Biochemist: The target is an HI0074 family nucleotidyltransferase substrate-binding protein from Pseudomonadota, and the binder is an 84-residue minibinder.

Target: MSKINLKLEKFHKTFMTLEDIYLKPTTEDRAYIDATIQRFEFTFELAWKFLKEYFSQKGTVLHYPKEVIKEAFVAAIINDESLWIYMLTDRNMTSHTYDKKLADEIYNRIRNYVPELKKLLNIIDLKI

Starting binder: SNKEVEEDFEFVIEVMEDDRESGLNFMISYLQKAYDHPEQYEVTEKMIALAFEAAEKFGKNPKNAKKAKKLIEVAKKRRAQLAQ

The predicted pose of the binder on its target:
């Protein structure tokens, strides 16, 4: 299996795990909240690294997530650059979720992120 | 519940590459929280075993050595707490 197809498969599989759990209305199940946040972090990481590989195979070598997000927006692969920057910020904050208030804030924002991540998968599927 | 977290422990081993420290960070953070607040963050014997497996697998990469050592440390502390 090609390197880019393996990355896509991992992104898709990981997204499905996030999609399965993100809508549960809870503020008391701390383990569930942590699991949801971690599935978001995994999914976002795999998404931008898929995009990085995609651009690399087209001759554009990018090193940082912000560069990859900008290039994806310019290429019309994503339509909401600001929302992807919010996701990047929250991905960077996932190492600080010992703070329950921060964890709850990230958890509540994931509801906005899942549809955006799904849009990327849908665009990729249409081009296959 | 801890069911979803246990699945995520398995997922770190199955899916995450050894150059990605986020899976180790997650396991360390969760086990530390569980040590500090055992009533809020349940841990199973399977999760402890998976933490040791992840430390062994990913600790072979020198980039991850410090985090693998930390993961072993927190897993041992939580396991000892469970035995009480």
């Amino acid at each position: 299996m090609s390197k880019i197809n393996l990355k896509l498969e991992k992104f898709h599989k990981t997204f499905m795990t996030l999609e399965d759990i993100y809508l549960k209305p809870t503020t008391e199940d701390r383990a569930y909240i942590d699991a949801t946040i971690q599935r978001f972090e995994f999914t976002f990481e795999l998404a931008w690294k898929f995009l990085k590989e995609y651009f690399s195979q087209k001759g554009t070598v990018l090193h940082y997530p912000k560069e990859v997000i900008k290039e994806a927006f310019v290429a019309a692969i994503i339509n909401d650059e600001s929302l992807w920057i919010y996701m990047l910020t929250d991905r960077n904050m996932t190492s600080h979720t010992y703070d329950k208030k921060l964890a709850d804030e990230i958890y509540n924002r994931i509801r906005n992120y899942v549809p955006e991540l799904k849009k990327l998968l849908n665009i990729i599927d249409l081009k296959i | 519940s801890n069911k979803e977290v246990e699945e995520d422990f398995e997922f770190v081993i199955e899916v995450m590459e050894d150059d990605r420290e986020s899976g180790l960070n997650f396991m360390i953070s969760y086990l530390q929280k569980a040590y500090d607040h055992p009533e809020q963050y349940e841990v199973t014997e399977k999760m402890i075993a998976l933490a040791f497996e992840a430390a062994e697998k990913f600790g072979k990469n020198p980039k991850n050595a410090k985090k693998a050592k930390k993961l072993i440390e927190v897993a041992k502390k939580r396991r000892a707490q469970l035995a009480q």

Where do they meet?

Structural biologist: On a mostly helical target surface, where F42 and Y32 lie among charged residues such as K10, D34, R39, E41 and K100. The binder uses its first two helices and nearby loops. All structures and binding outcomes here are computed by a model, not measured.

Biochemist: Is the binder's E4D/F11H variant worth pursuing?

Structural biologist: No, predicted binding is far worse. D4 gains a salt bridge to target R39 but leaves target Y32. F11 packs against target K13, T14 and F42, whereas the smaller, more polar H11 keeps only F42. Lost packing may outweigh the new charge pair.

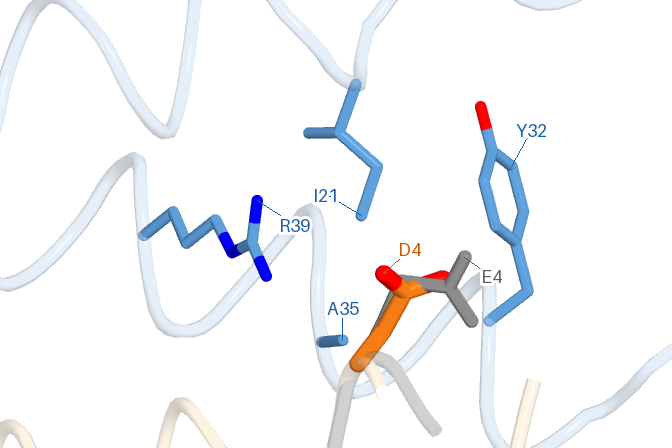
E4D near target I21, Y32 and R39, with the old side chain gray, the new one orange and target residues blue. Dashes in these pictures mark polar contacts in a single prediction; the description keeps to bonds found in a majority of the models.

Biochemist: If the starting design acquires E7Y/E14D, which way does binding move?

Structural biologist: Sharply downward, in the prediction. Y7 trades a salt bridge with target R39 for packing on target T17, and the shorter D14 loses the bridge to target K13. Binder E4 picks up R39, apparently without compensating.

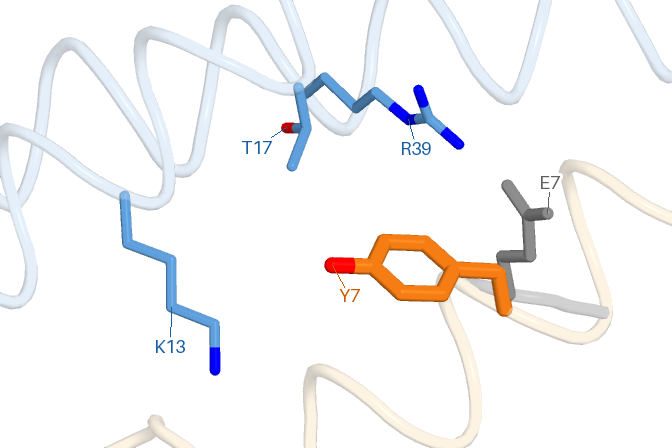
E7Y with target K13, T17 and R39.

Biochemist: Could M16S/S22N weaken the interaction?

Structural biologist: Yes, it is predicted to weaken greatly. Binder M16 rests on target F42, and S22 hydrogen-bonds to target E41. The variant has no reliable docked arrangement, so its contacts can't tell us why.

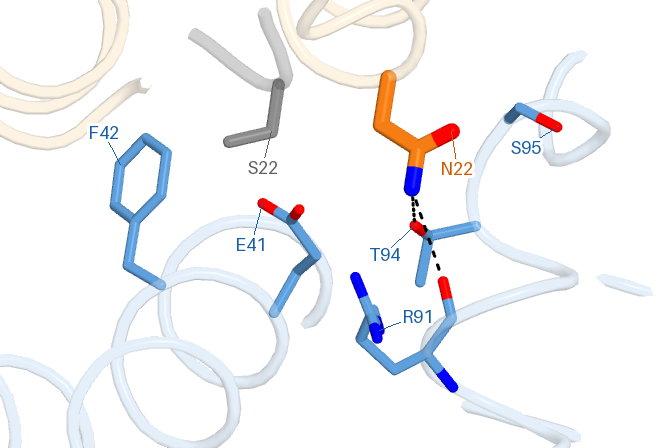
S22N with target E41, F42 and R91.

Biochemist: Is M16I/Q40E likely to gain or lose affinity?

Structural biologist: It is predicted to gain, and becomes the best design so far. Q40's hydrogen bond to target K100 becomes a salt bridge, and E40 also packs against target R30. I16 gives up target F42 and only grazes target K10. An acid beside two basic residues is a plausible explanation, though neither mutation is tested alone.

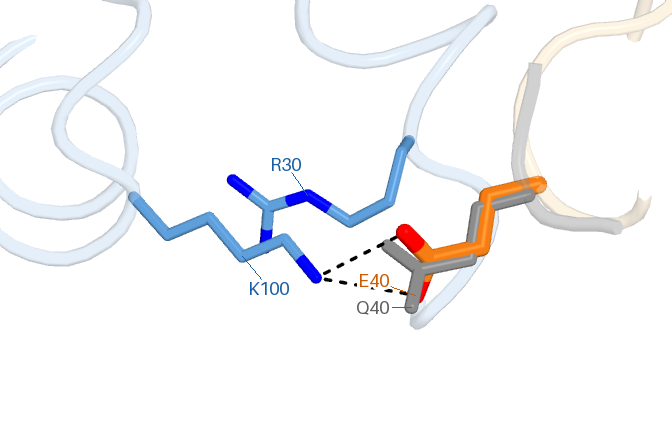
Q40E with target R30 and K100.

Biochemist: On that background, is E7V/D8G harmful or helpful?

Structural biologist: Harmful, the model suggests. Both binder acids lose their salt bridges to target R39. V7 hardly reaches it, and G8 makes a backbone hydrogen bond to target Q38, though E4 gains a bridge to R39. Glycine may also loosen the helix.

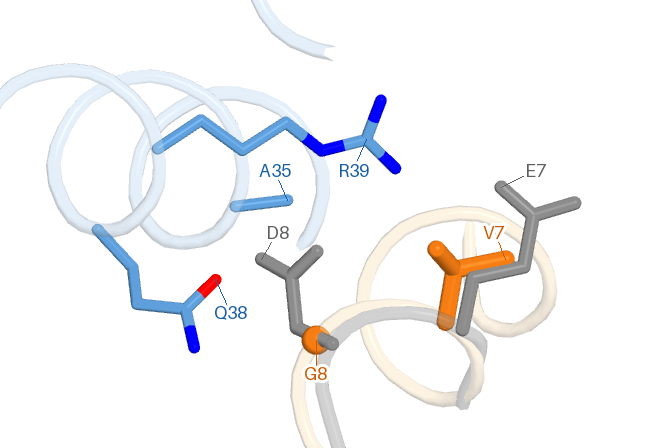
D8G and E7V with target A35, Q38 and R39.

Biochemist: Is E7Q/I16R an improvement or a regression?

Structural biologist: A large predicted regression. Q7 holds target R39 by a hydrogen bond instead of a salt bridge. R16, like I16, just brushes target K10, but brings a like charge. Either change could contribute.

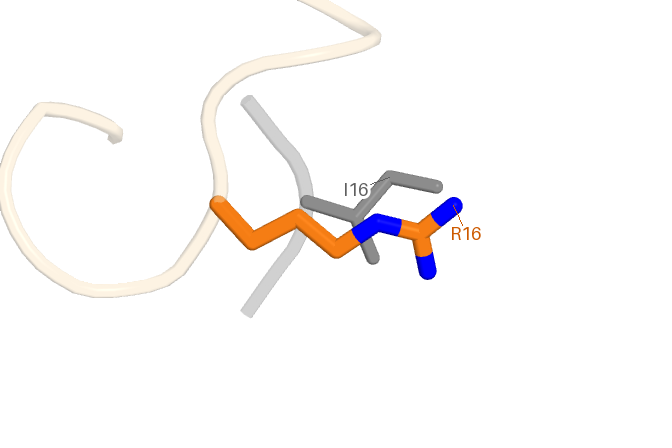
I16R, with no target residue close enough to be drawn.

Biochemist: Is E17K/H37N worth pursuing?

Structural biologist: Yes, it is predicted to bind better, and is now the best design so far. K17 loses the glutamate's faint contact with target K10, while N37, like H37, skims target Y98. Elsewhere, binder R20 gains salt bridges to target E41 and E45, though it also nears the positive target R91. The benefit may be indirect, through repositioning of that loop.

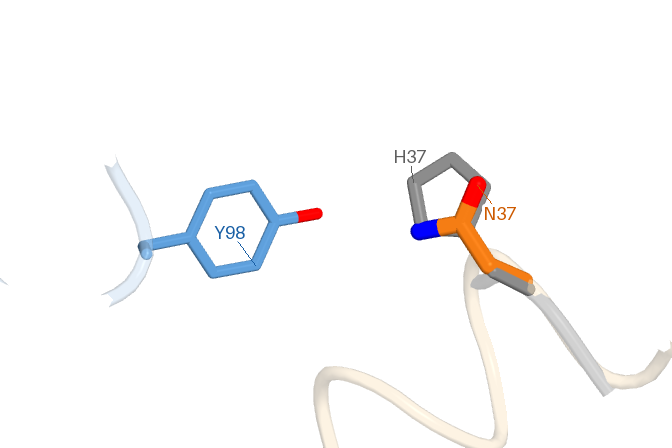
H37N with target Y98.

Biochemist: Suppose that design acquires E4L. Where does binding go?

Structural biologist: Far down, by the model's estimate. L4 keeps the packing on target Y32 and the backbone hydrogen bond to target R39, and adds target I21, so local contacts don't explain it. Losing an acid near R39 may matter, as may binder R20's lost bridge to target E41.

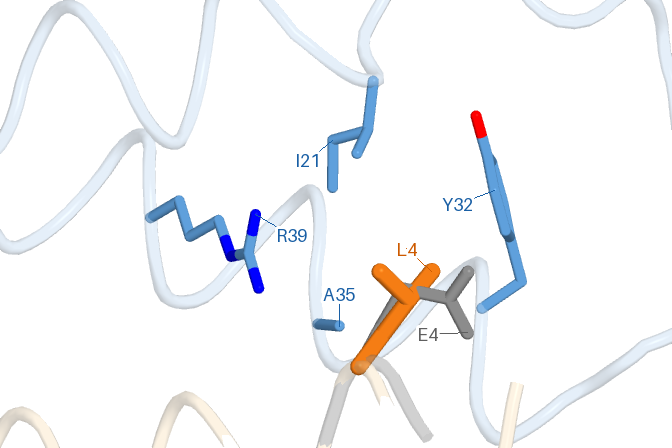
E4L with target I21, Y32 and R39.

Biochemist: Could E7W/R20N weaken the interaction?

Structural biologist: Yes, a large loss is expected. W7 lies against target T17 and R39 without the salt bridge, although binder E4 gains one to R39. N20 still touches target E45 but bridges neither it nor E41. Neutral side chains seem poor substitutes for these charge pairs.

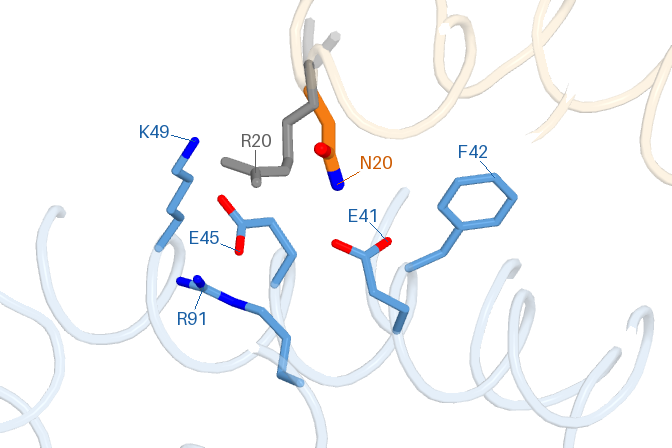
R20N with target E41, E45, K49 and R91.

Biochemist: Does F26Y/Y30P gain or lose affinity?

Structural biologist: It loses heavily in the prediction. Binder F26 and Y30 pack on target Q38 and A31, respectively, and the variant can't be placed with confidence. Proline lacks the backbone NH needed inside a helix and may disrupt the second one, but F26Y could also contribute.

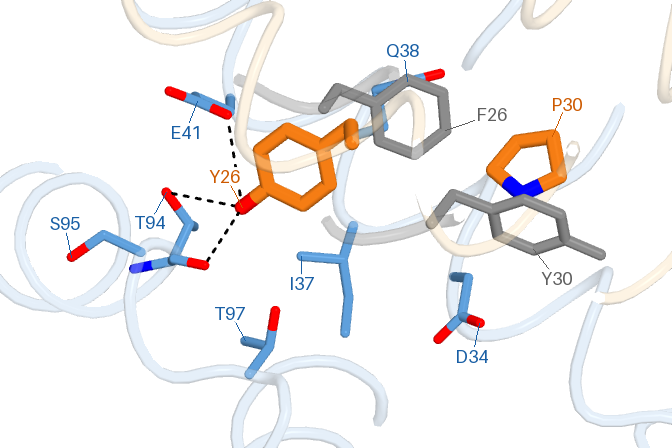
F26Y and Y30P with target D34, Q38 and E41.

Biochemist: Is I16F/R20Q harmful or helpful?

Structural biologist: Very harmful, as modelled. In the best design so far, I16 now packs on target F42, while R20 bridges target E41 and E45. No trustworthy complex emerges for the variant, so crowding by phenylalanine and loss of charge are only guesses.

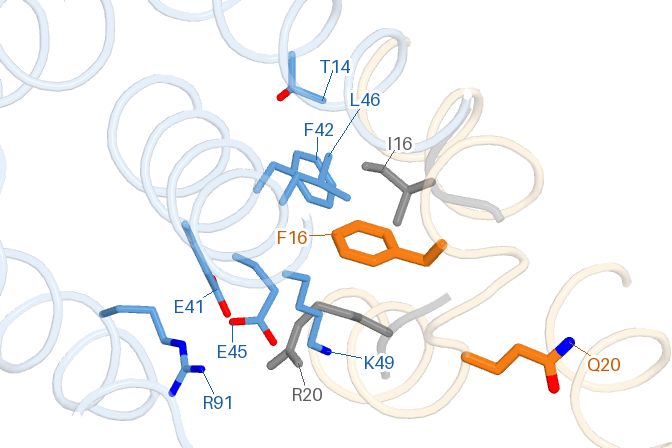
I16F and R20Q with target F42, E41 and E45.

Biochemist: Does S1A improve on the best design so far, or regress?

Structural biologist: It is a predicted regression. A1 packs on target D29 and Y32, but the backbone hydrogen bond to D29 disappears, as does binder V15's to target K10. Serine may help position the chain's start for that first bond.

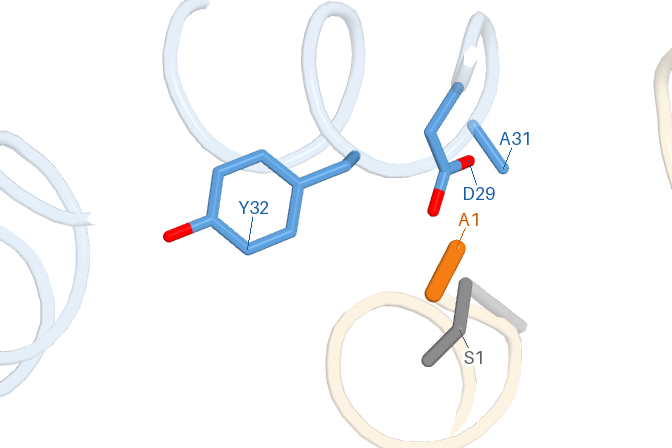
S1A with target D29, A31 and Y32.

Biochemist: Is S1V/S22A worth pursuing?

Structural biologist: No, computed binding is much poorer. The binder's S1 backbone bonds to target D29, and S22 to target E41, using a hydroxyl that alanine lacks. The variant's placement is too uncertain to say what replaces them.

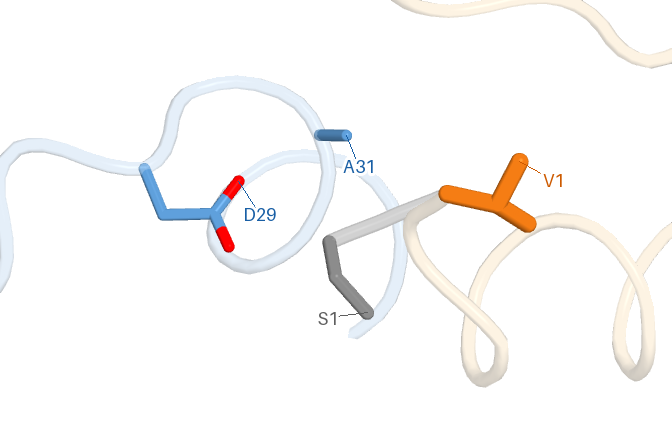
S1V laid onto the earlier design's pose, with target D29 and A31.

Biochemist: With V12N/Y41N added, which way would binding move?

Structural biologist: Steeply downward, the model predicts. Binder V12 packs on target F42 and binder Y41 on target R30. Asparagine offers little nonpolar surface for either job, but that is inference, since the variant finds no convincing binding mode.

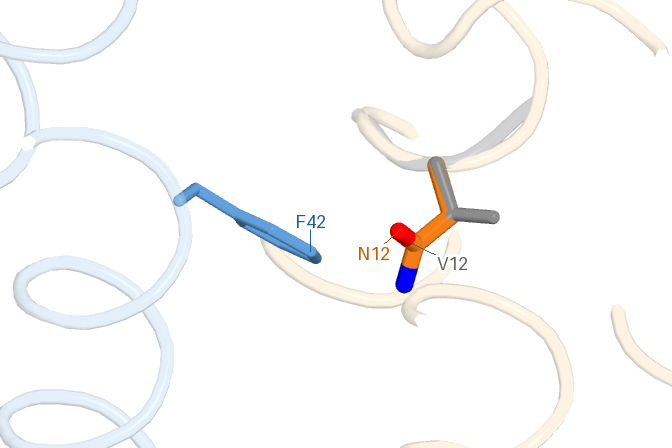
V12N laid onto the earlier design's pose, with target F42.

Biochemist: Could D8W/R20T weaken the interaction?

Structural biologist: Yes, severely in the prediction. W8 spreads across target T14, Q38, R39 and F42 but forfeits the R39 salt bridge. T20 makes no lasting contact, leaving target E41 and E45 without the arginine. Hydrogen bonds to target D29, K10 and Y98 also go, so broader packing at one position seems insufficient.

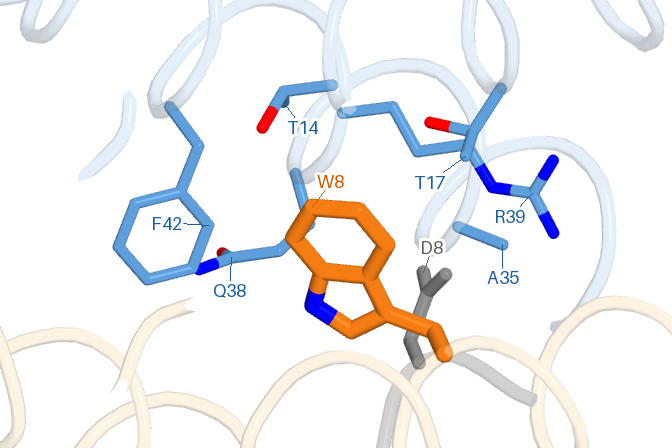
D8W with target T14, Q38, R39 and F42.

Biochemist: Is Y41I likely to gain or lose affinity?

Structural biologist: A large loss is predicted. Binder Y41 lies against target R30, while I41 has no stable partner. Binder I16 also leaves target F42, and R20 loses its bridge to target E41, despite new packing elsewhere. A flat ring probably suits arginine better than a short branched chain does.

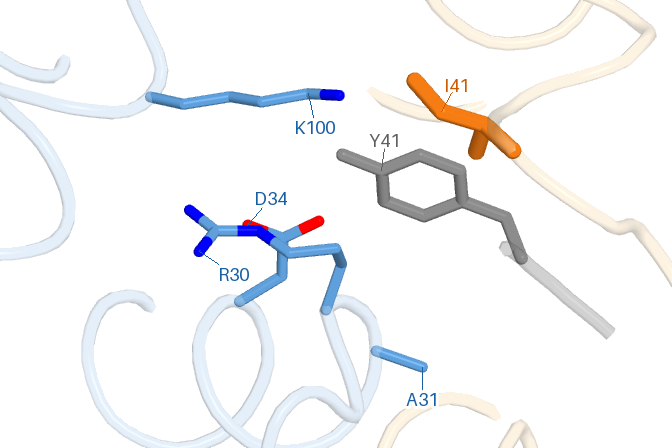
Y41I with target R30, A31 and D34.

Biochemist: Is R20A/K33I harmful or helpful?

Structural biologist: Strongly harmful, computationally. A20 touches target E45 and L46 but forms no salt bridges. I33 keeps the packing on target Y98 while losing lysine's bridge to target D34 and hydrogen bonds to target T97. Binder S22's bond to target E41 goes too. These acidic patches appear to favor positive partners.

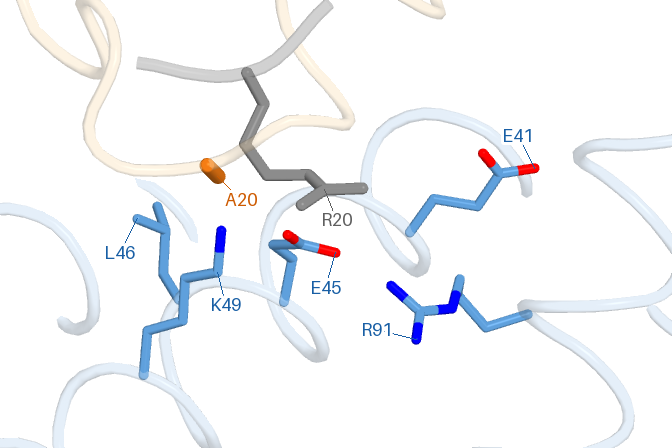
R20A with target E41, E45 and L46.

Biochemist: Is N2S an improvement or a regression?

Structural biologist: A predicted improvement, making it the best design so far. Both residues only graze target A31, so the contacts offer no explanation. Serine may suit the start of the binder's first helix better.

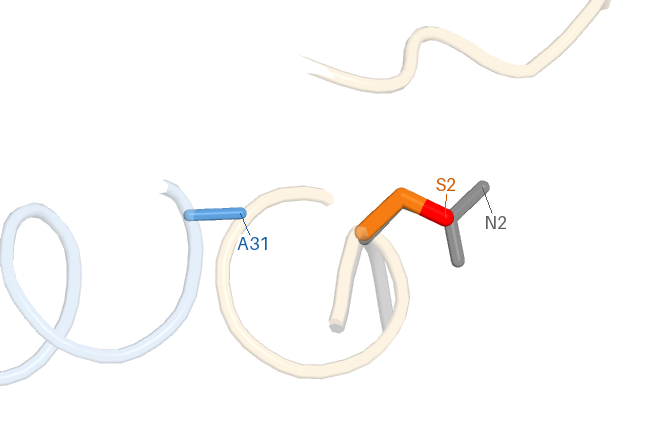
N2S with target A31.

Biochemist: Is D8L worth pursuing?

Structural biologist: Not for binding, which is predicted to stay about the same, so D8 remains. L8 loses the salt bridge to target R39, keeps target A35 and adds packing on target Q38 and F42, while binder K33 loses a hydrogen bond to target T97. Packing can apparently replace this charge pair. The earlier glycine and tryptophan each came with a second mutation, so their own effects are unresolved.

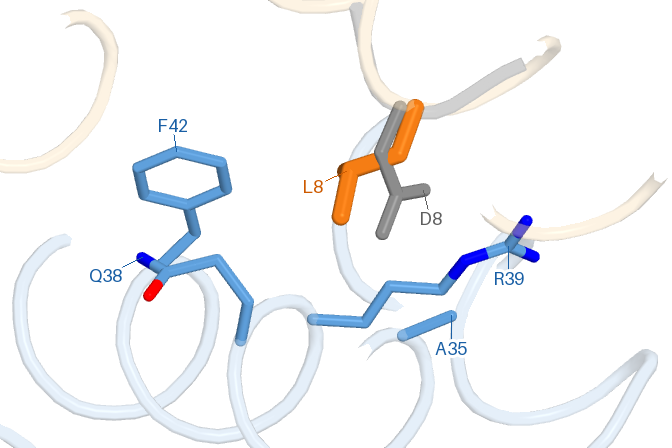
D8L with target A35, Q38, R39 and F42.

Biochemist: Which design is best overall?

Structural biologist: The one carrying N2S/M16I/E17K/H37N/Q40E. Its predicted binding is far better than the starting design's, and its modelled interface is confident.

Final binder: SSKEVEEDFEFVIEVIKDDRESGLNFMISYLQKAYDNPEEYEVTEKMIALAFEAAEKFGKNPKNAKKAKKLIEVAKKRRAQLAQ

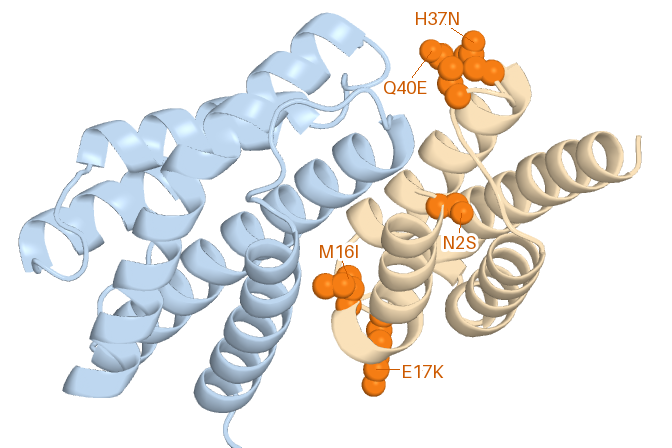
The final complex, with the target pale blue, the binder pale orange and side chains that differ from the start as orange spheres.

Biochemist: What does this target want from a binder?

Structural biologist: The predictions favor nonpolar packing surrounded by matched charges. Binder V12 and I16 cover target F42, F11 lies against target K13, T14 and T17, and aromatic F26, Y30 and Y41 meet target Q38, A31 and R30, respectively. Acids suit binder positions 4 and 7 near target R39, and position 40 beside target K100. Positive R20 suits target E41 and E45, and K33 suits target D34. Small polar residues fit binder positions 1, 2 and 22, while position 8 accepts aspartate or leucine.

Single mutations support S1, S2, E4 and Y41 most directly, and the other preferences rest on paired changes or contacts. The predictions argue against removing the charge at binder positions 7, 20 or 33, putting proline in the second helix, or assuming that more hydrophobic contact will make up for a lost polar partner.